The target is the ribosomal silencing factor RsfS from Calditerrivibrio nitroreducens.

Target sequence: MIEEVLRKIKEKLLEKMAENVVIYKIKEVSSIADYLIICTGNSDTHIKSLADYAEEVCKEQNLTKLKDEGYGISRWVCIDFGSILIHIMGKQEREYYKLESIWGACDKVEV

Starting minibinder sequence: GKKLSKFEVTKLMPYLVEKIKSGEIELEAKGKMIIETEDGEEIEVEVEIKRDKDDGKYYLYIEDEAGEIYKLLVQ

Modelled complex:
């Protein structure tokens, strides 16, 4: 059930040309979410568009958005759907903030 | 101190974990820390690192602006 939701989000992001879409299962190491989706967009406009599409898919899957940040003209958009936390980042920002330095040892979800 | 959003907590976690692993922050610590952001701002955050008695592992605890406490395995 959750894997189908994750798959639909990943497929939409890839369809819209997101780069390096990775899903981590973080439930066992953090209480912040069960799953973390990280992907890369190539411009501020692309990043915002990817966020819009991810939100659309999540709404279709009956997930409630709890909060978002960076939806303006930003190089990093974060969307909180409770059990799923989605980060859409520029390449430089993804490397600078090093989120994957913590999460990279977690199981990747292959969907 | 400034209270943090969930996204700000997420941004700070890698930084704090690296400080713990390097020994700059002691295990079983509690208190306020001053963190320098990428923009050069200093943020005061309230953190606790303690050992869970049930599994013996060390966790970092951070409170967000809504009062929710997040934990992250550090050792």
């Amino acid at each position: 059930m959750i894997e189908e939701v994750l798959r639909k989000i990943k497929e939409k992001l890839l369809e819209k040309m997101a780069e390096n879409v990775v899903i981590y299962k973080i439930k066992e190491v953090s209480s912040i979410a069960d799953y973390l989706i990280i992907c890369t967009g190539n411009s501020d406009t692309h990043i915002k568009s990817l966020a819009d599409y991810a939100e659309e898919v999540c709404k279709e899957q009956n997930l409630t958005k709890l909060k978002d940040e960076g939806y303006g003209i930003s190089r990093w958009v974060c969307i909180d759907f409770g059990s799923i936390l989605i980060h859409i980042m520029g390449k430089q920002e993804r490397e600078y903030y090093k989120l994957e330095s913590i999460w990279g040892a977690c199981d990747k979800v292959e969907v | 101190g400034k209270k943090l959003s969930k996204f700000e907590v997420t941004k700070l976690m890698p930084y704090l974990v690296e400080k713990i692993k390097s020994g700059e922050i002691e295990l079983e610590a509690k208190g306020k820390m001053i963190i320098e952001t990428e923009d050069g701002e200093e943020i005061e955050v309230e953190v606790e690192i303690k050992r869970d008695k049930d599994d013996g592992k060390y966790y970092l605890y951070i409170e967000d602006e809504a009062g929710e406490i997040y934990k992250l395995l550090v050792q």

All structures and binding outcomes here are computed predictions, not laboratory measurements.

What does Glu65→Asp do in a binder loop? The starting design has no reliable placement on the target, so Glu65 has no assignable partners. The predicted effect is neutral, and the starting design stays. Shortening the acidic side chain leaves the placement unresolved.

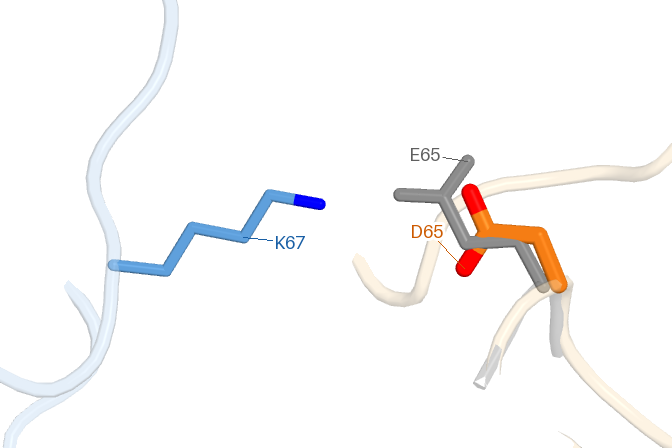
Glu65→Asp near target Lys67, with the old side chain gray, the new one orange and target residues blue. Here and below, any dashes link polar atoms that lie close in one sampled model; the text goes by what most predictions agree on, which may be fewer bonds.

How does Leu73→Tyr fare in the binder's fourth strand, where the leucine's contacts are also unknown? The mutant underperforms in silico and is dropped. With no dependable model of the complex, the reason is unclear.

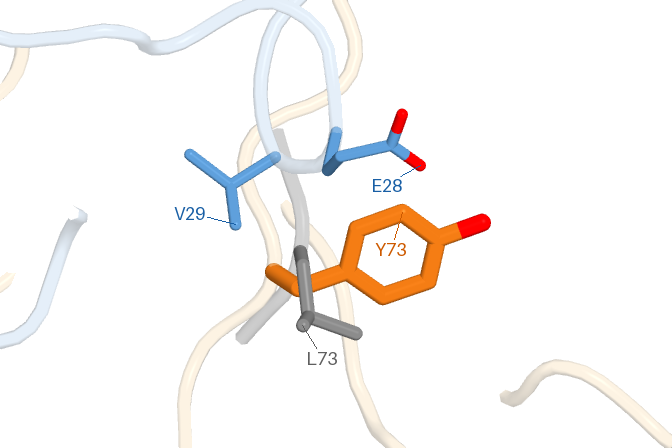
Leu73→Tyr beside target Glu28 and Val29.

What about Phe7→Ser, which replaces an aromatic ring of uncertain contacts in the binder's first helix? The calculation shows little difference, and Phe7 stays. The small polar side chain brings no defined binding mode.

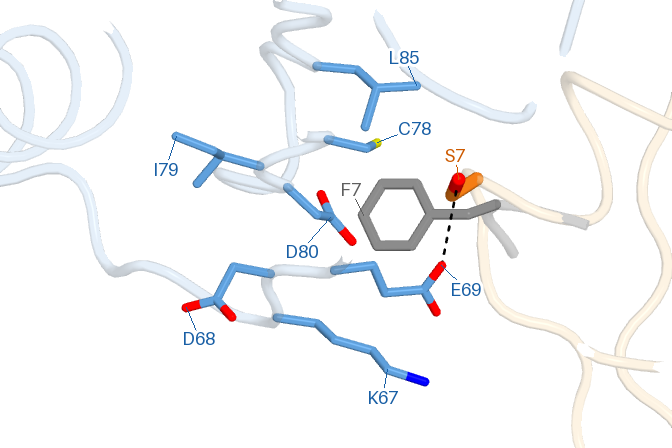
Phe7→Ser with target residues including Glu69, Cys78 and Asp80.

Does Leu72→Tyr matter, at a fourth-strand binder position with no established partners? The mutant comes out about level with the start and is not kept. Its position on the target remains uncertain.

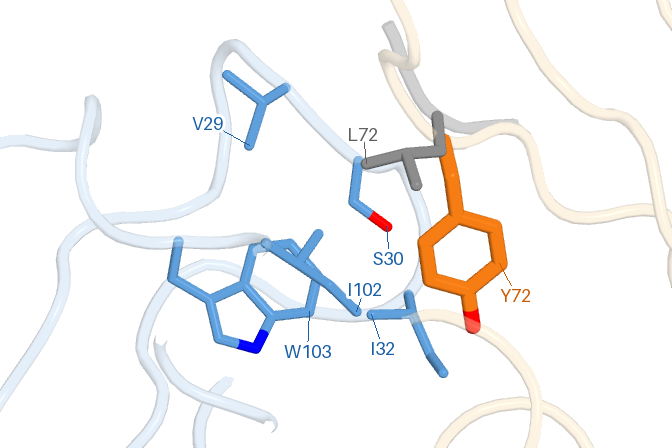
Leu72→Tyr with target residues including Ile32, Ile102 and Trp103.

And Lys71→Gln, next door on the binder, where the lysine's partners are equally unclear? The prediction hardly moves, so Lys71 remains. Removing this positive charge does not settle the docking.

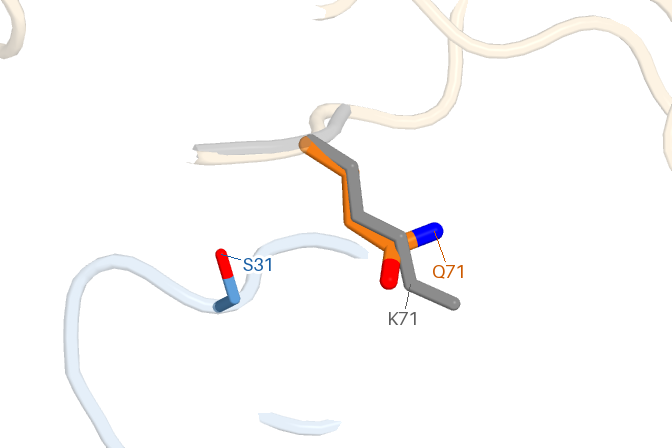
Lys71→Gln beside target Ser31.

What comes of Lys6→Glu + Lys71→Ile, in the binder's first helix and fourth strand? Neither lysine has trustworthy contacts. The pair is disfavored by the calculation and discarded. The complex is still ill-defined, and neither change can be blamed alone.

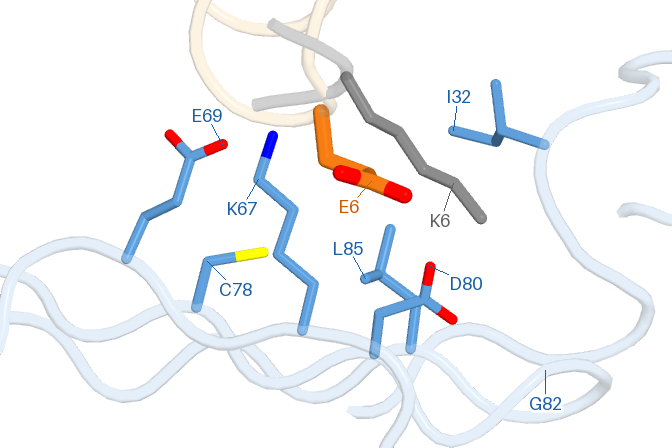
Lys6→Glu with target residues including Ile32, Glu69 and Asp80.

How about Tyr70→Glu, replacing a fourth-strand binder residue whose contacts are undetermined? The predicted result is much the same, and Tyr70 is retained. Trading the ring for an acid yields no convincing placement.

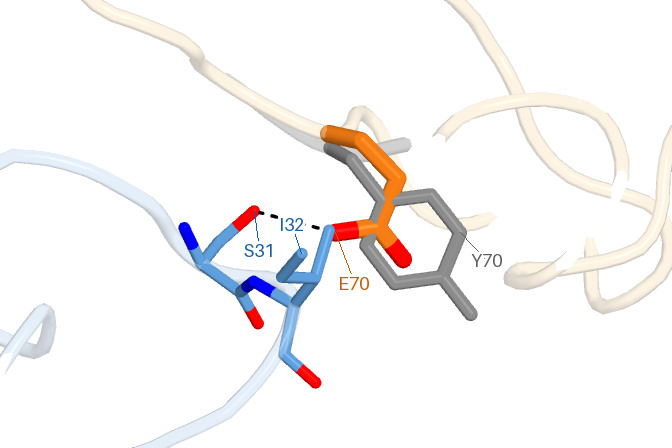
Tyr70→Glu near target Ser31 and Ile32.

What happens with Lys11→Trp + Pro14→Leu, at positions in the binder's first helix that lack defined partners? The predicted effect is strongly positive, and this becomes the best design so far. The binder now docks in a definite way: Trp11 rests against target Trp76 and Tyr97, and Leu14 against target Leu99 and Ile102. Proline lacks the backbone NH used in helical hydrogen bonding, so leucine may both steady the helix and cover a hydrophobic patch. This mutant alone cannot divide the credit.

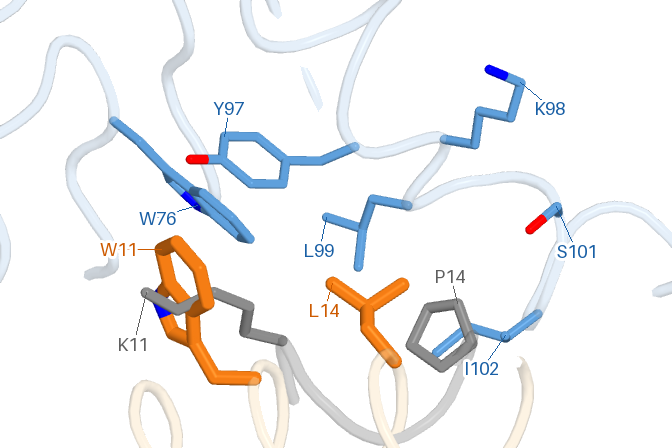
Lys11→Trp + Pro14→Leu with target residues including Trp76, Tyr97, Leu99 and Ile102.

What does Glu38→Asn do, in a binder loop where the glutamate lies near the similarly charged target Glu69? It outperforms the best design so far in silico and is carried forward. Asn38 hydrogen-bonds to Glu69, so the gain probably comes from turning a repulsion into a polar attraction.

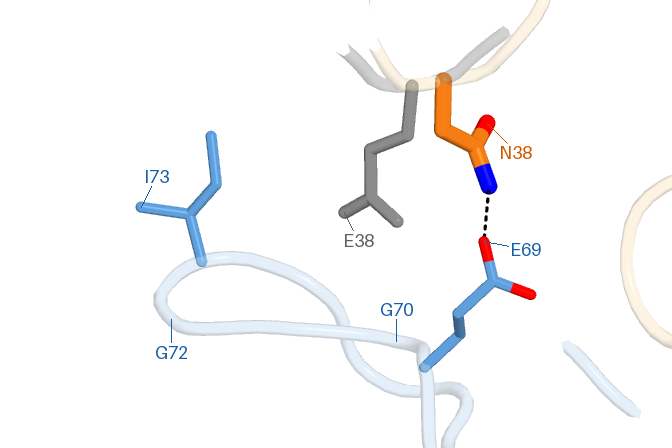
Glu38→Asn near target Glu69, Gly70, Gly72 and Ile73.

How does Asn38→Glu + Lys71→Trp compare? Binder Asn38 hydrogen-bonds to target Glu69, and the backbone of binder Lys71 bonds to target Ser30 and Ser31. The calculation finds roughly a tie, so neither change is kept. Trp71 preserves the backbone bonds and lies along target Glu28 through Ser31, while Glu38 again brings a negative charge near Glu69. Binder Met13 also replaces Val9 against target Ile32. The added packing may offset the renewed repulsion.

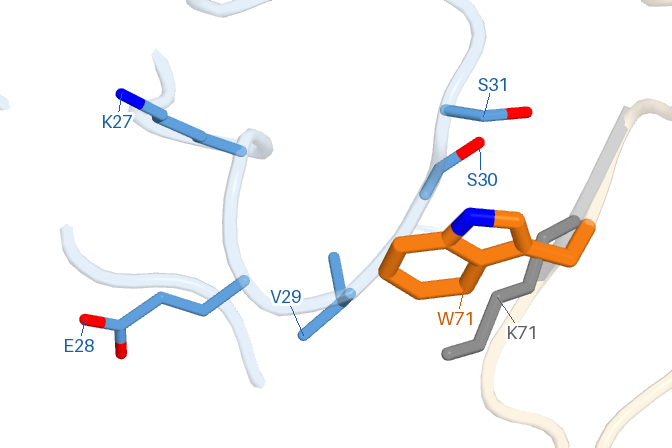
Lys71→Trp alongside target Lys27 through Ser31.

Does Ile35→Val register, at a position in the binder's first strand with no persistent target contact? The predicted effect is negligible, and Ile35 stays. Valine finds no lasting partner either, which likely explains the indifference.

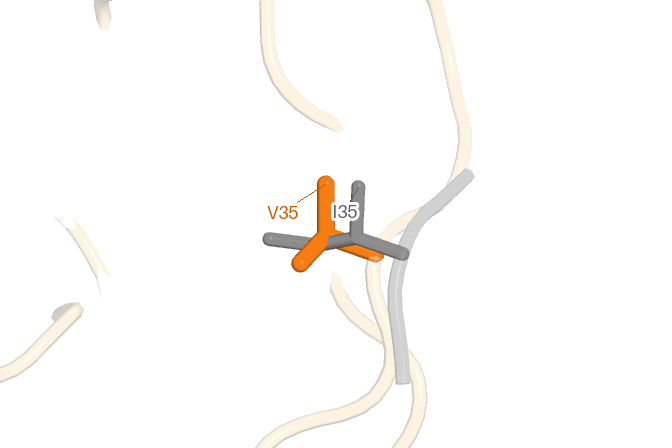
Ile35→Val, with no target residue near enough to show.

What of Leu73→Met, where the binder's leucine touches target Val29 and shares a main-chain hydrogen bond with it? The two perform alike in silico, and leucine remains. Methionine makes the same contacts, suggesting that either flexible or branched aliphatic packing can accompany this backbone pairing.

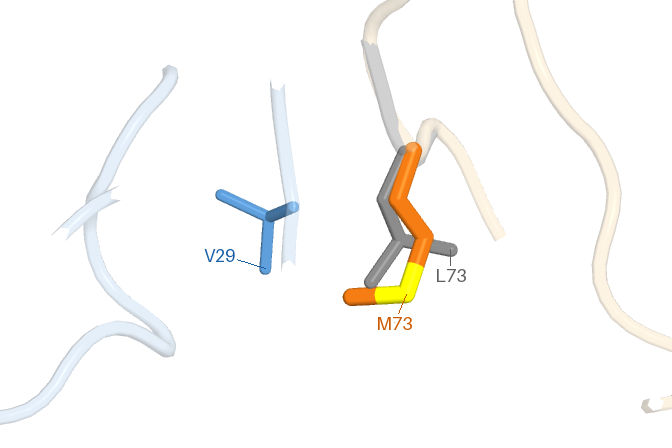
Leu73→Met beside target Val29.

What follows from Leu14→Pro alone, given that binder Leu14 sits against target Leu99 and Ile102? It is heavily disfavored by the calculation, so Leu14 is kept. Proline touches target Ile102 and Trp103 but loses Leu99. Other contacts shift too, with binder Lys6 losing its hydrogen bond to the backbone of target Gly82. This isolates the importance of position 14, where leucine probably supplies both hydrophobic reach and a regular helix.

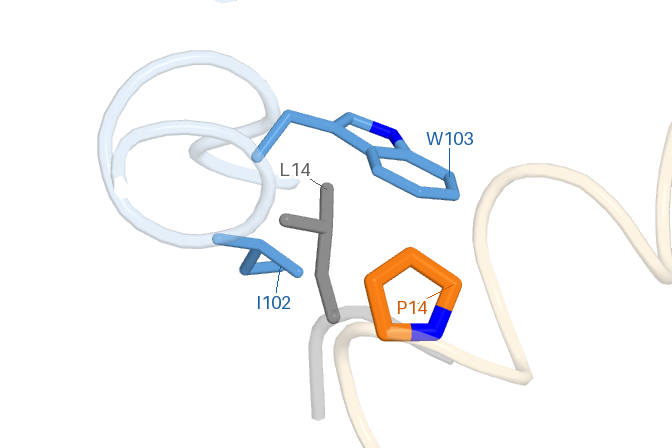
Leu14→Pro near target Ile102 and Trp103, with the old binder overlaid on the new pose.

How does Lys6→Ser + Ile69→Tyr turn out? Binder Lys6 forms a salt bridge with target Asp80, hydrogen-bonds to the target backbone at Ile32 and Gly82, and lies against Ile32, Asp80 and Leu85. Binder Ile69, in the fourth strand, only grazes target Ser31. The predicted effect is strongly negative, and the pair is dropped. The binder no longer has a reliable placement. Losing the lysine's network is a plausible cause, although the bulky tyrosine could contribute.

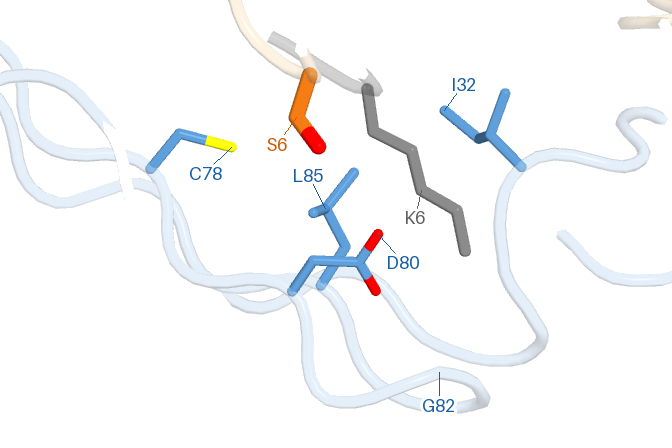
Lys6→Ser with target residues including Ile32, Asp80, Gly82 and Leu85.

What does Thr10→Phe do, where the threonine in the binder's first helix meets target His87? The mutant underperforms by a wide margin in silico and is set aside. Phenylalanine reaches target Leu36, Trp76, His87, Leu99 and Trp103, but among other shifts, binder Val9 and Tyr70 lose target Ile32. The ring may be too bulky to fit without disturbing its neighbors, so touching more residues need not mean a better fit.

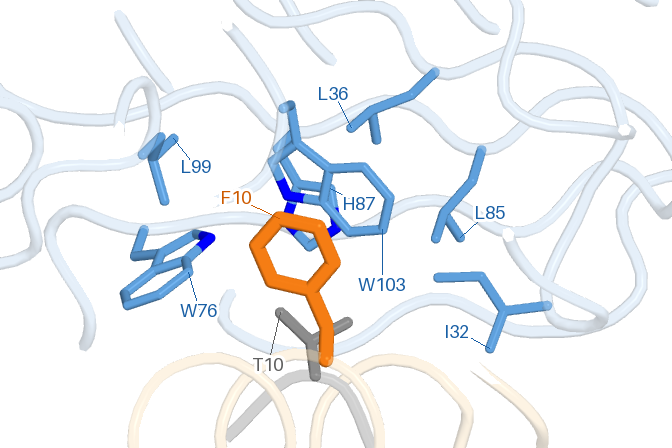
Thr10→Phe with target residues including Leu36, Trp76, His87, Leu99 and Trp103.

And Trp11→Lys, where the binder's tryptophan leans on target Trp76 and Tyr97? The change is favored by the calculation and joins the best design so far. Lys11 keeps the Trp76 contact and gives up Tyr97, so contacts alone do not explain the gain. The result suggests that Leu14 drove the earlier joint improvement.

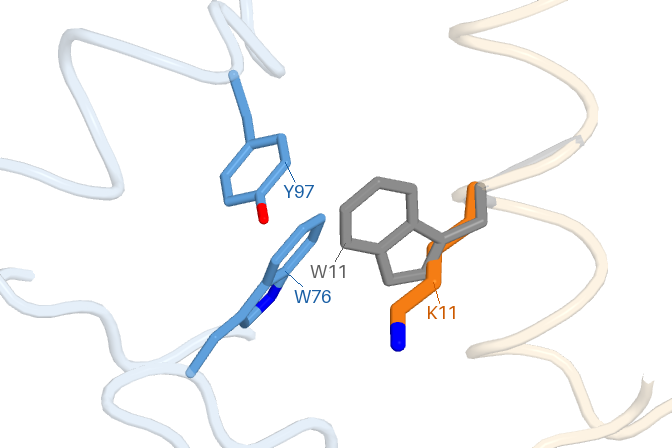
Trp11→Lys beside target Trp76 and Tyr97.

How does Thr10→Val fare, swapping a hydroxyl for a methyl where the binder meets target His87? The predicted effect is negative, and Thr10 stays. Valine still touches His87, but binder Tyr70 loses target Ile32. Since valine and threonine are similar in size, polarity may matter here, which would also fit the phenylalanine result.

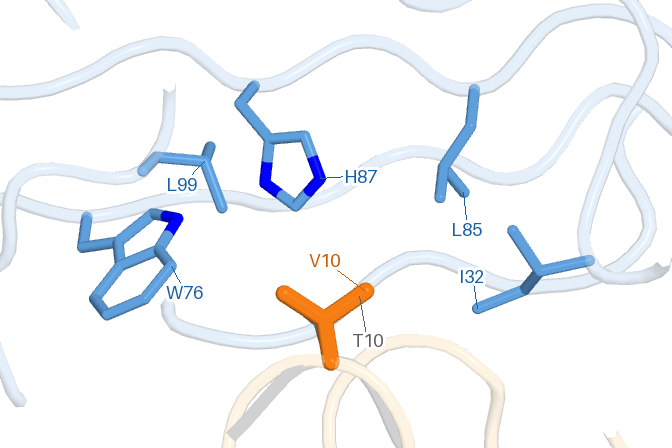
Thr10→Val with target residues including Ile32, Trp76 and His87.

What results from Lys6→Glu + Leu73→Asn? Binder Lys6 engages target Asp80, Ile32, Gly82 and Leu85, while binder Leu73 pairs with target Val29. The mutant is sharply disfavored by the calculation and is not kept. Asn73 retains the Val29 contacts, but Glu6 loses the lysine's network, instead touching target Cys78 and bonding through its backbone to target Glu69. Neighboring helix contacts rearrange as well. Charge reversal near Asp80 seems the likelier cause, though neither change is tested alone.

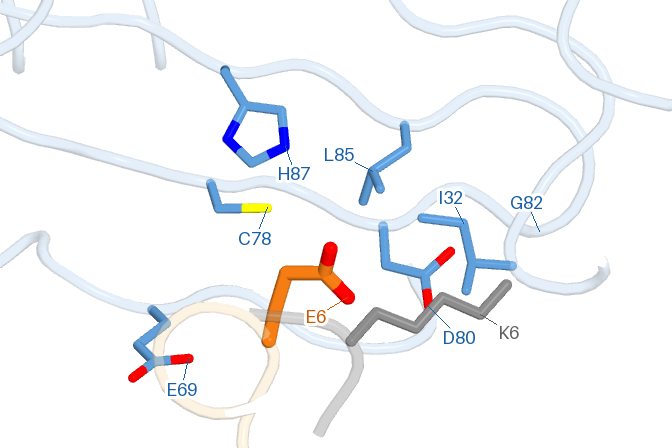
Lys6→Glu with target residues including Glu69, Cys78 and Asp80.

The best design overall carries Pro14→Leu + Glu38→Asn. It far outperforms the start in silico and has a confidently predicted interface.

Final sequence: GKKLSKFEVTKLMLYLVEKIKSGEIELEAKGKMIIETNDGEEIEVEVEIKRDKDDGKYYLYIEDEAGEIYKLLVQ

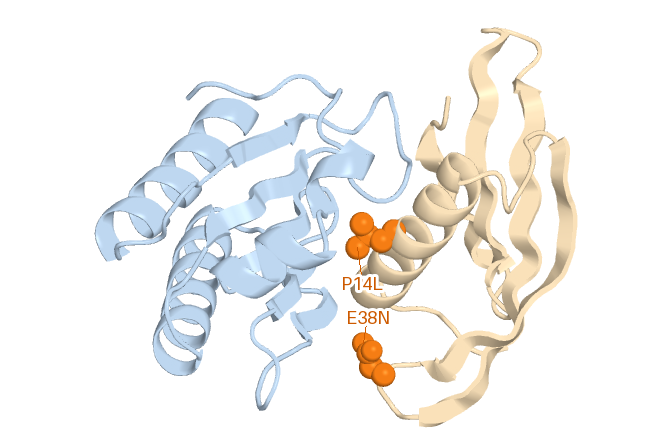
The final complex, with the target pale blue, the binder pale orange, and the changed side chains Leu14 and Asn38 as orange spheres.

What, then, does this target want from a binder? The predictions favor an unbroken first helix with leucine at position 14 against target Leu99 and Ile102. Binder Met13, Val17 and Leu72 extend that hydrophobic cover over target Ile102 and Trp103, while binder Phe7 meets target Glu69, Trp76 and Cys78. They also favor small, polar threonine at position 10, lysine over tryptophan at 11, and a neutral hydrogen-bonding side chain at 38, facing target Glu69. Lysine at 6, facing target Asp80, appears important, though the evidence comes from paired changes. Binder positions 71 and 73 pair with target Ser31 and Val29 through the backbone and seem more tolerant of substitution. The predictions argue against proline at 14, phenylalanine or valine at 10, an acid at 38 and, probably, losing the positive charge at 6.